Biochemist: The target is ribonuclease VapC from Rhizobiaceae: MFLETSALVEYFIGGPDYERVARALDRRETPFCTSPTVLFEAATVLASKRSIPVQDAAALVHDLLAELNVEVLSATRDTASIAIDAFARYGKGRHPAKLNFGDCFSYAGARQSGLPLLYVGGDFARTDLA

The starting nanobody is: EVQLVESGGGLVQAGESLRLSCAASGSLFRIFYMGWYRQPPGKQREGVAAILLRDYLRYAESVKGRFAISKANAKNTVYLQMNSLRPEDTAVYYCKVADGGGEYWGQGTQVTVSS

Predicted complex (target, then binder):
């Protein structure tokens, strides 16, 4: 599974979807991957929502990724092209999915890996990755 | 309801030591951050030390080698051992815990280091 920012944050913050996300992450046979943009966003969101130093939040995110053996994929020129296409189709101001910068790169990473997207919330549910 | 109670503050001379304690009461869910912040006179609150998941320790550069953070076996009490105290360590020290449900702060304890 490609781990989206919303799923990683949900796992720490214990929102309404925590149990669903925790079960998905507990499947040890499943390959996990994510992207550098997700790592950055999860750390900055966690730091903001819990008022902790961003470097401490980053350490928490790194520790979780290591525990789950998550591969962090490289972002390439092709990644950017797919993200631009996602924005053209699903972007904020263009589509009810309202994908932003981070969402479009998460979309691109999931497409490049060929893995299902693990997410929380409604934005990706309105895309062909639902 | 979660409550944090700090103790161990006081007035000491430069070079002396203090040990702060913070006891948490109430139901905490999946703690991932236990730590200490301080607010020096006329300055913003700053992080001092923290225990993260799997007992990873974090320290501010200004206290490395002098302060040590630890926790009790029950996991609901965190300590800050402060050695070789300096006048610039004078501040109100706050305990903080973050878990899946929220972030929680103590009321603070005053530490004053005279020269």
């Amino acid at each position: 599974m490609f781990l989206e920012t919303s799923a990683l944050v949900e796992y720490f913050i214990g929102g309404p979807d925590y149990e669903r996300v925790a079960r998905a992450l507990d499947r040890r046979e499943t390959p996990f991957c994510t992207s550098p943009t997700v790592l950055f966003e999860a750390a900055t969101v966690l730091a903001s929502k819990r008022s902790i130093p961003v470097q401490d939040a980053a350490a928490l995110v790194h520790d979780l990724l290591a525990e789950l053996n998550v591969e962090v994929l490289s972002a390439t020129r092709d990644t950017a092209s797919i993200a631009i296409d996602a924005f053209a189709r699903y972007g904020k101001g263009r589509h009810p999915a309202k994908l932003n910068f981070g969402d479009c790169f998460s979309y691109a990473g999931a497409r490049q890996s060929g893995l299902p997207l693990l997410y929380v919330g409604g934005d990706f549910a309105r895309t062909d990755l639902a | 309801e979660v409550q944090l109670v700090e103790s161990g503050g006081g007035l000491v001379q430069a070079g002396e030591s203090l040990r702060l304690s913070c006891a948490a009461s109430g139901s905490l869910f999946r703690i991932f951050y236990m730590g200490w912040y301080r607010q020096p006179p006329g300055k913003q609150r700053e992080g001092v030390a923290a225990i993260l998941l799997r007992d990873y320790l974090r320290y501010a550069e200004s206290v490395k080698g002098r302060f040590a953070i630890s926790k009790a076996n029950a996991k609901n009490t965190v300590y800050l051992q402060m050695n070789s105290l300096r006048p610039e360590d004078t501040a109100v020290y706050y305990c903080k815990v973050a878990d899946g449900g929220g972030e929680y702060w103590g009321q603070g304890t005053q530490v004053t280091v005279s020269s």

Structural biologist: All structures and binding effects here are predictions, not measurements.

Biochemist: Numbering each chain sequentially, is the binder improved by D to K at position 99?

Structural biologist: It appears not; predicted binding worsens greatly. D99, in CDR3, hydrogen-bonds through its backbone to target R50, and the lysine variant has no reliable placement. That backbone contact doesn't explain why the side chain matters.

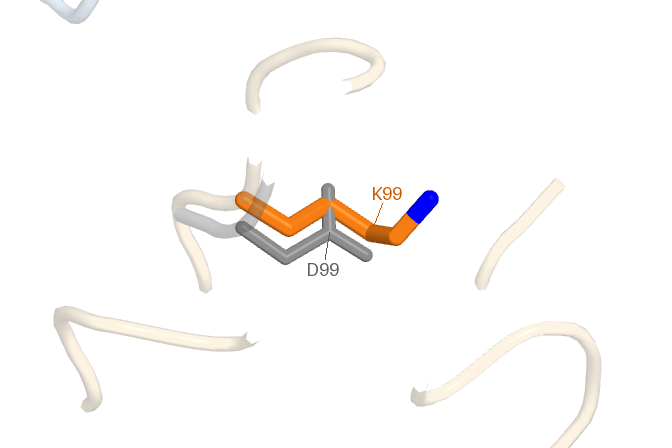
D to K at position 99, old side chain gray and new orange, with no target residues (blue in other close-ups) near enough to draw. Only one of the repeated predictions is pictured each time, with dashes for its possible hydrogen bonds; the discussion ignores those that don't recur across predictions.

Biochemist: Are F to E at position 29 and Y to W at position 33 together favourable or unfavourable?

Structural biologist: Favourable in the prediction, so this becomes the parent sequence. Both lie in CDR1, though position 29 never steadily touches the target. Tryptophan keeps tyrosine's packing against target I52 and D56, reaches P53 and hydrogen-bonds to D56, while binder R30 loses its hydrogen bond to target Y18. The larger ring plausibly helps, but neither substitution is isolated.

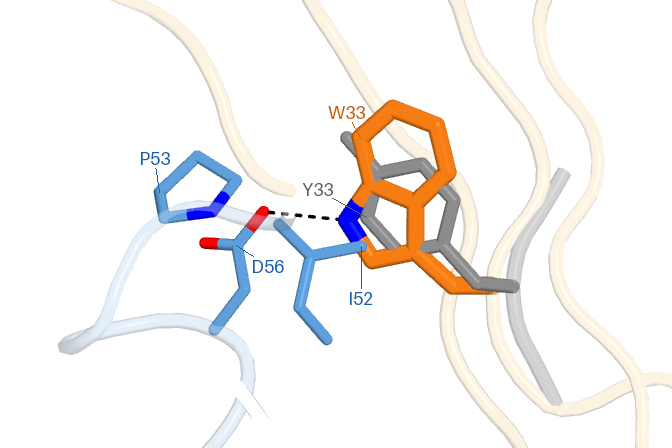
Y to W at position 33, with target I52, P53 and D56.

Biochemist: With A to M at position 98, does the binder hold on any differently?

Structural biologist: Yes, its predicted hold is far weaker. A98 in CDR3 rests against target R50, and methionine leaves no convincing binding mode, perhaps because the space is too tight.

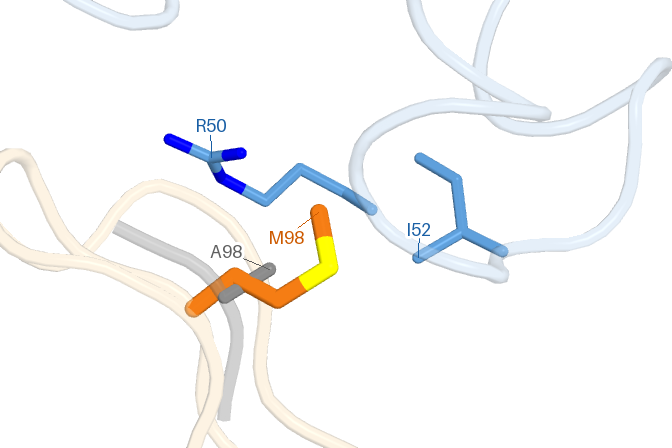
A to M at position 98, overlaid on the parent's pose, with target R50 and I52.

Biochemist: Briefly: D to N at position 99 and binding?

Structural biologist: Essentially no predicted effect, so D99 stays. Asparagine keeps the backbone hydrogen bond to target R50, suggesting the negative charge is dispensable.

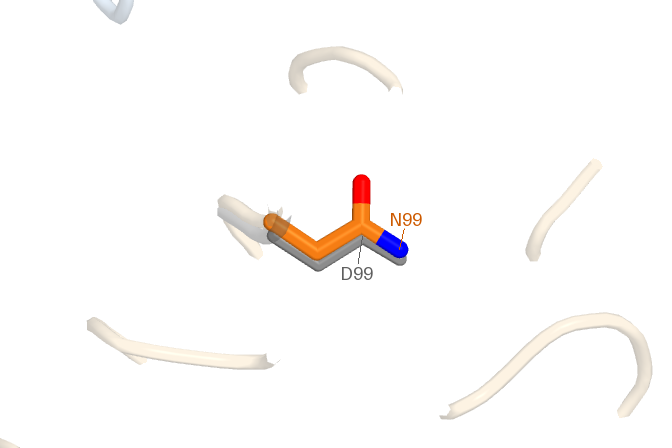
D to N at position 99, with no target residue near enough to draw.

Biochemist: Would I regret ordering K to R at position 96 with E to L at position 103?

Structural biologist: Probably; modelled binding gets much worse. In CDR3, K96 hydrogen-bonds to the backbone of target R50 and S51, while E103 lies against R50 and hydrogen-bonds to S51. The variant cannot be placed reliably. Arginine is bulkier and leucine's side chain cannot hydrogen-bond, so either could be responsible.

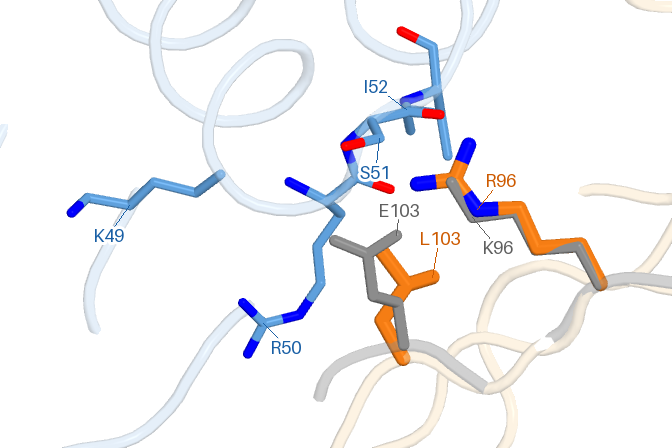
K to R at position 96 and E to L at position 103, overlaid on the parent's pose, with target K49 through I52.

Biochemist: Is L to V at position 52 expected to enhance or reduce affinity?

Structural biologist: It is expected to reduce it. Both side chains pack from CDR2 against target D56 and L60, and binder L53 even gains contact with target D63. The shorter valine may fill the space less well.

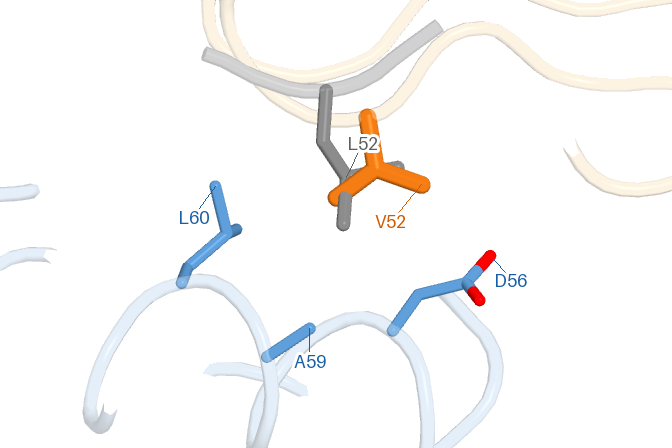
L to V at position 52, with target D56, A59 and L60.

Biochemist: Is the binder improved by F to Y at position 32 with G to Y at position 102?

Structural biologist: It appears not; predicted binding falls sharply. Binder F32 nestles among target F12, L46, R50 and L60, and binder G102 makes a backbone hydrogen bond to R50. No dependable arrangement emerges for the variant. Either a hydroxyl in that largely hydrophobic patch or bulk replacing glycine might interfere.

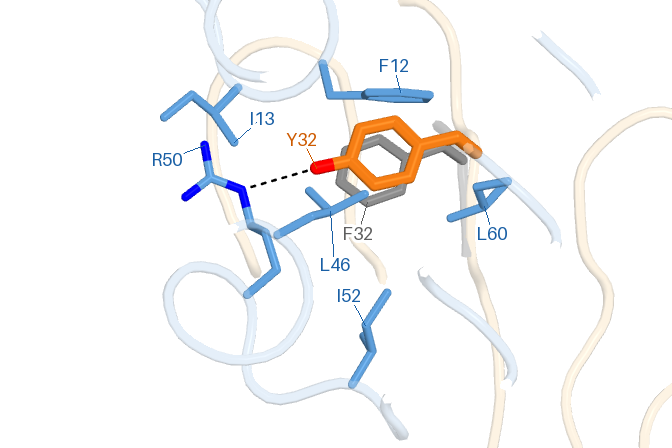
F to Y at position 32, with target F12, L46, R50 and L60.

Biochemist: Are G to A at position 100 and G to R at position 101 favourable or unfavourable?

Structural biologist: Favourable, as computed, and both join the parent sequence. Before and after, position 100 makes a backbone hydrogen bond to target R50, which position 101 only grazes. The contacts don't explain the gain, though replacing glycines might stiffen CDR3.

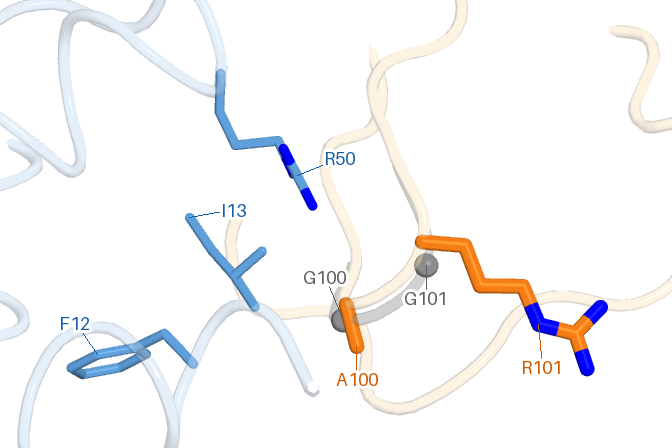
G to A at position 100 and G to R at position 101, with target F12, I13 and R50.

Biochemist: With W to Y at position 33 and L to I at position 52, does the hold change?

Structural biologist: Yes, it is predicted to weaken greatly. Binder W33 covers target I52, P53 and D56, and binder L52 meets D56 and L60, whereas the variant's placement is uncertain. The smaller ring or the altered branching could disturb that packing.

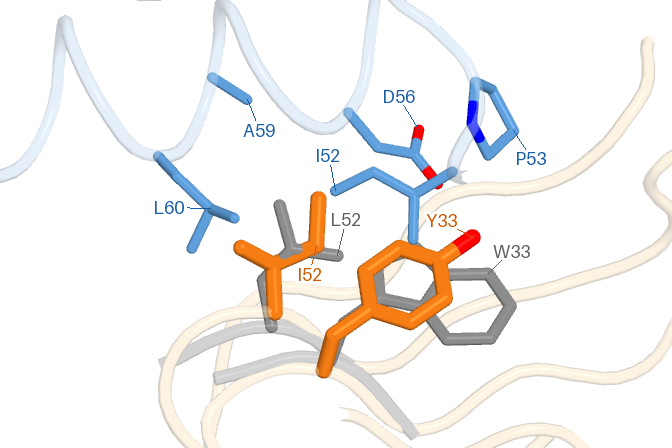
W to Y at position 33 and L to I at position 52, overlaid on the parent's pose, with target I52, P53, D56 and L60.

Biochemist: Briefly: E to M at position 103 and binding?

Structural biologist: It impairs predicted binding. Methionine packs against target R50 and S51 but loses glutamate's hydrogen bond to S51, which packing apparently cannot replace.

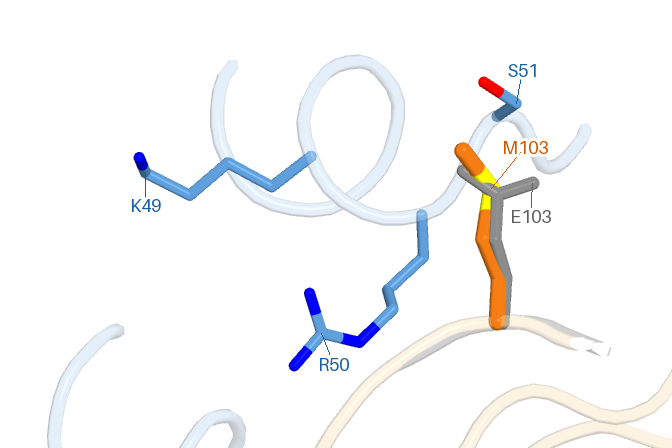
E to M at position 103, with target K49, R50 and S51.

Biochemist: Would I regret ordering R to K at position 30 with L to N at position 53?

Structural biologist: Probably; computed binding is far worse. Binder R30 hydrogen-bonds to the backbone of target Y11 and leans on Y18; lysine only hydrogen-bonds to Y18. Asparagine at 53 still touches target L60, but may suit that hydrophobic neighbour less than leucine does. Their effects can't be separated.

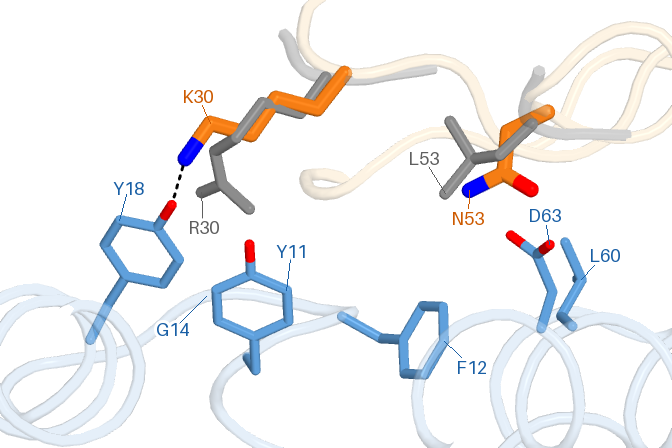
R to K at position 30 and L to N at position 53, with target Y11, Y18 and L60.

Biochemist: Should R to Q at position 58 with R to S at position 101 enhance or reduce affinity?

Structural biologist: A large reduction is expected. Binder R58 lies against target Q55 and forms a salt bridge with D56, while binder R101 merely brushes target R50. The variant has no trustworthy pose. Losing the bridge is a plausible cause, but serine may contribute.

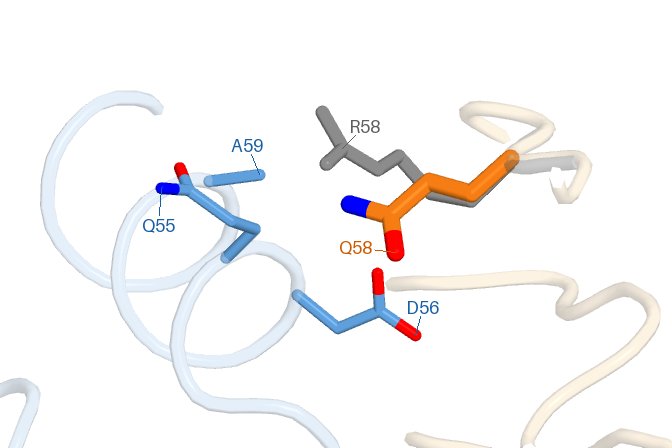
R to Q at position 58, overlaid on the parent's pose, with target Q55, D56 and A59.

Biochemist: Is the binder improved by A to F at position 100?

Structural biologist: It appears not; predicted binding is about the same, so A100 stays. Phenylalanine keeps the backbone hydrogen bond to target R50 and adds packing against F12, I13, G14 and Y18. The contacts don't reveal why that brings no benefit.

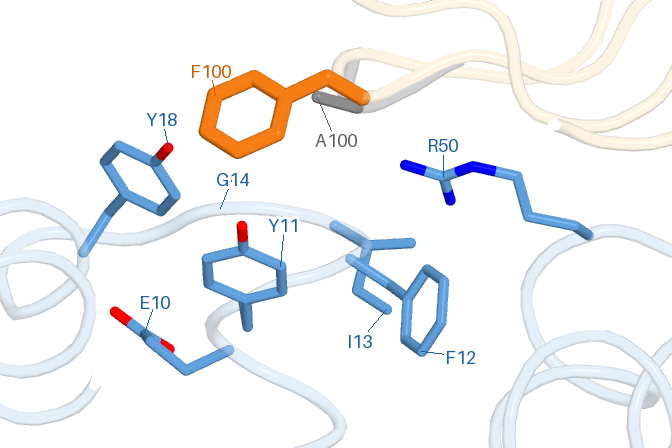
A to F at position 100, with target F12, I13, G14, Y18 and R50.

Biochemist: Is L to I at position 52 alone favourable or unfavourable?

Structural biologist: Strongly unfavourable in the prediction. Leucine's packing against target D56 and L60 gives way to an uncertain placement, even with binder W33 present. Isoleucine, like valine, branches beside the backbone, a shape that seems to fit poorly here.

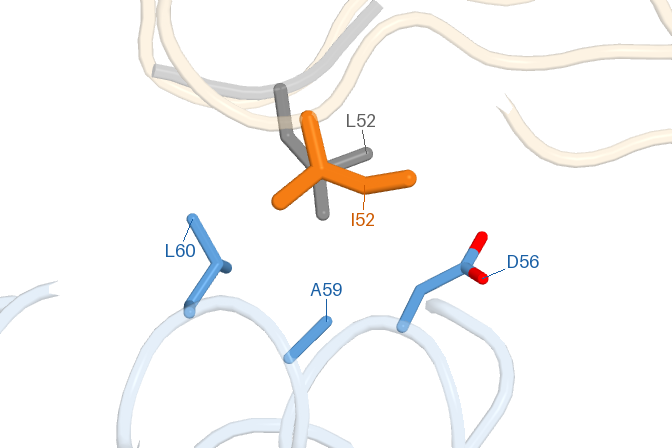
L to I at position 52, with target D56, A59 and L60.

Biochemist: With F to Y at position 32 and D to E at position 99, does the binder hold on differently?

Structural biologist: Yes, its modelled hold is much weaker. Tyrosine keeps phenylalanine's packing and adds a hydrogen bond to target R50. Position 99 keeps its backbone bond to R50, but binder G102 loses its own. Either substitution might unsettle the network around that arginine.

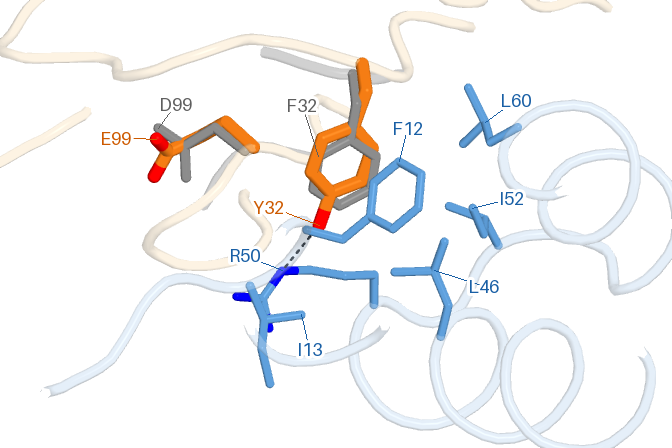
F to Y at position 32 and D to E at position 99, with target F12, L46, R50 and L60.

Biochemist: Briefly: Y to R at position 56 and binding?

Structural biologist: It improves predicted binding and joins the parent sequence. This CDR2 arginine keeps tyrosine's contact with target A59 and forms a salt bridge with D63, which binder R54 gives up. Position 56 may be better placed to pair with that acid.

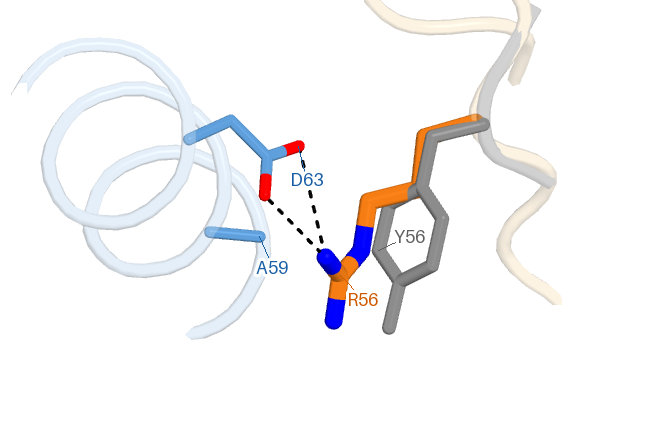
Y to R at position 56, with target A59 and D63.

Biochemist: Which design is best overall?

Structural biologist: This one, with a confident interface and far better predicted binding than the start: EVQLVESGGGLVQAGESLRLSCAASGSLERIFWMGWYRQPPGKQREGVAAILLRDRLRYAESVKGRFAISKANAKNTVYLQMNSLRPEDTAVYYCKVADARGEYWGQGTQVTVSS

It carries F to E at position 29, Y to W at 33, Y to R at 56, G to A at 100 and G to R at 101.

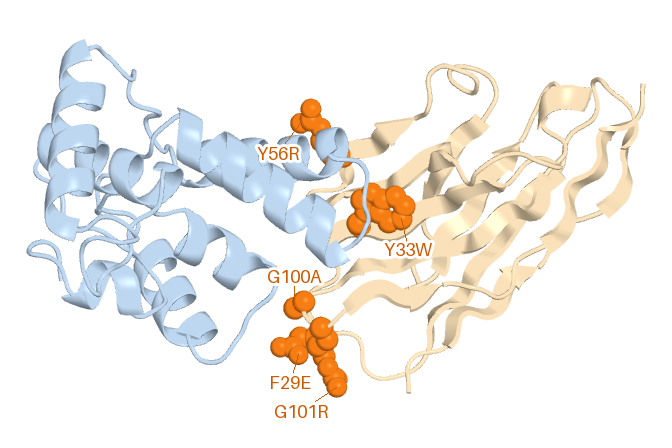
The final complex, target pale blue and binder pale orange, with substituted side chains as orange spheres.

Biochemist: What does this target want from a binder?

Structural biologist: The predictions favour a hydrophobic centre: binder F32 against target F12, L46 and L60, tryptophan at 33 over target I52 and P53, and leucines at 52 and 53 beside target L60. Binder arginines 58, 56 and 54 pair with the target helix's acidic D56, D63 and E67, respectively, while binder R30 rests on target Y18.

They also favour hydrogen bonds around target R50 and S51, supplied by binder K96, E103, framework Y37 and the backbone at 99, 100 and 102, with a small residue at 98. Asparagine at 99 and phenylalanine at 100 are tolerated.

They argue against valine or isoleucine at 52, methionine at 98 or 103, and lysine at 99. Tyrosine at 32 and replacements at 30, 53, 58, 96 and 102 look risky, though that evidence comes only from paired substitutions.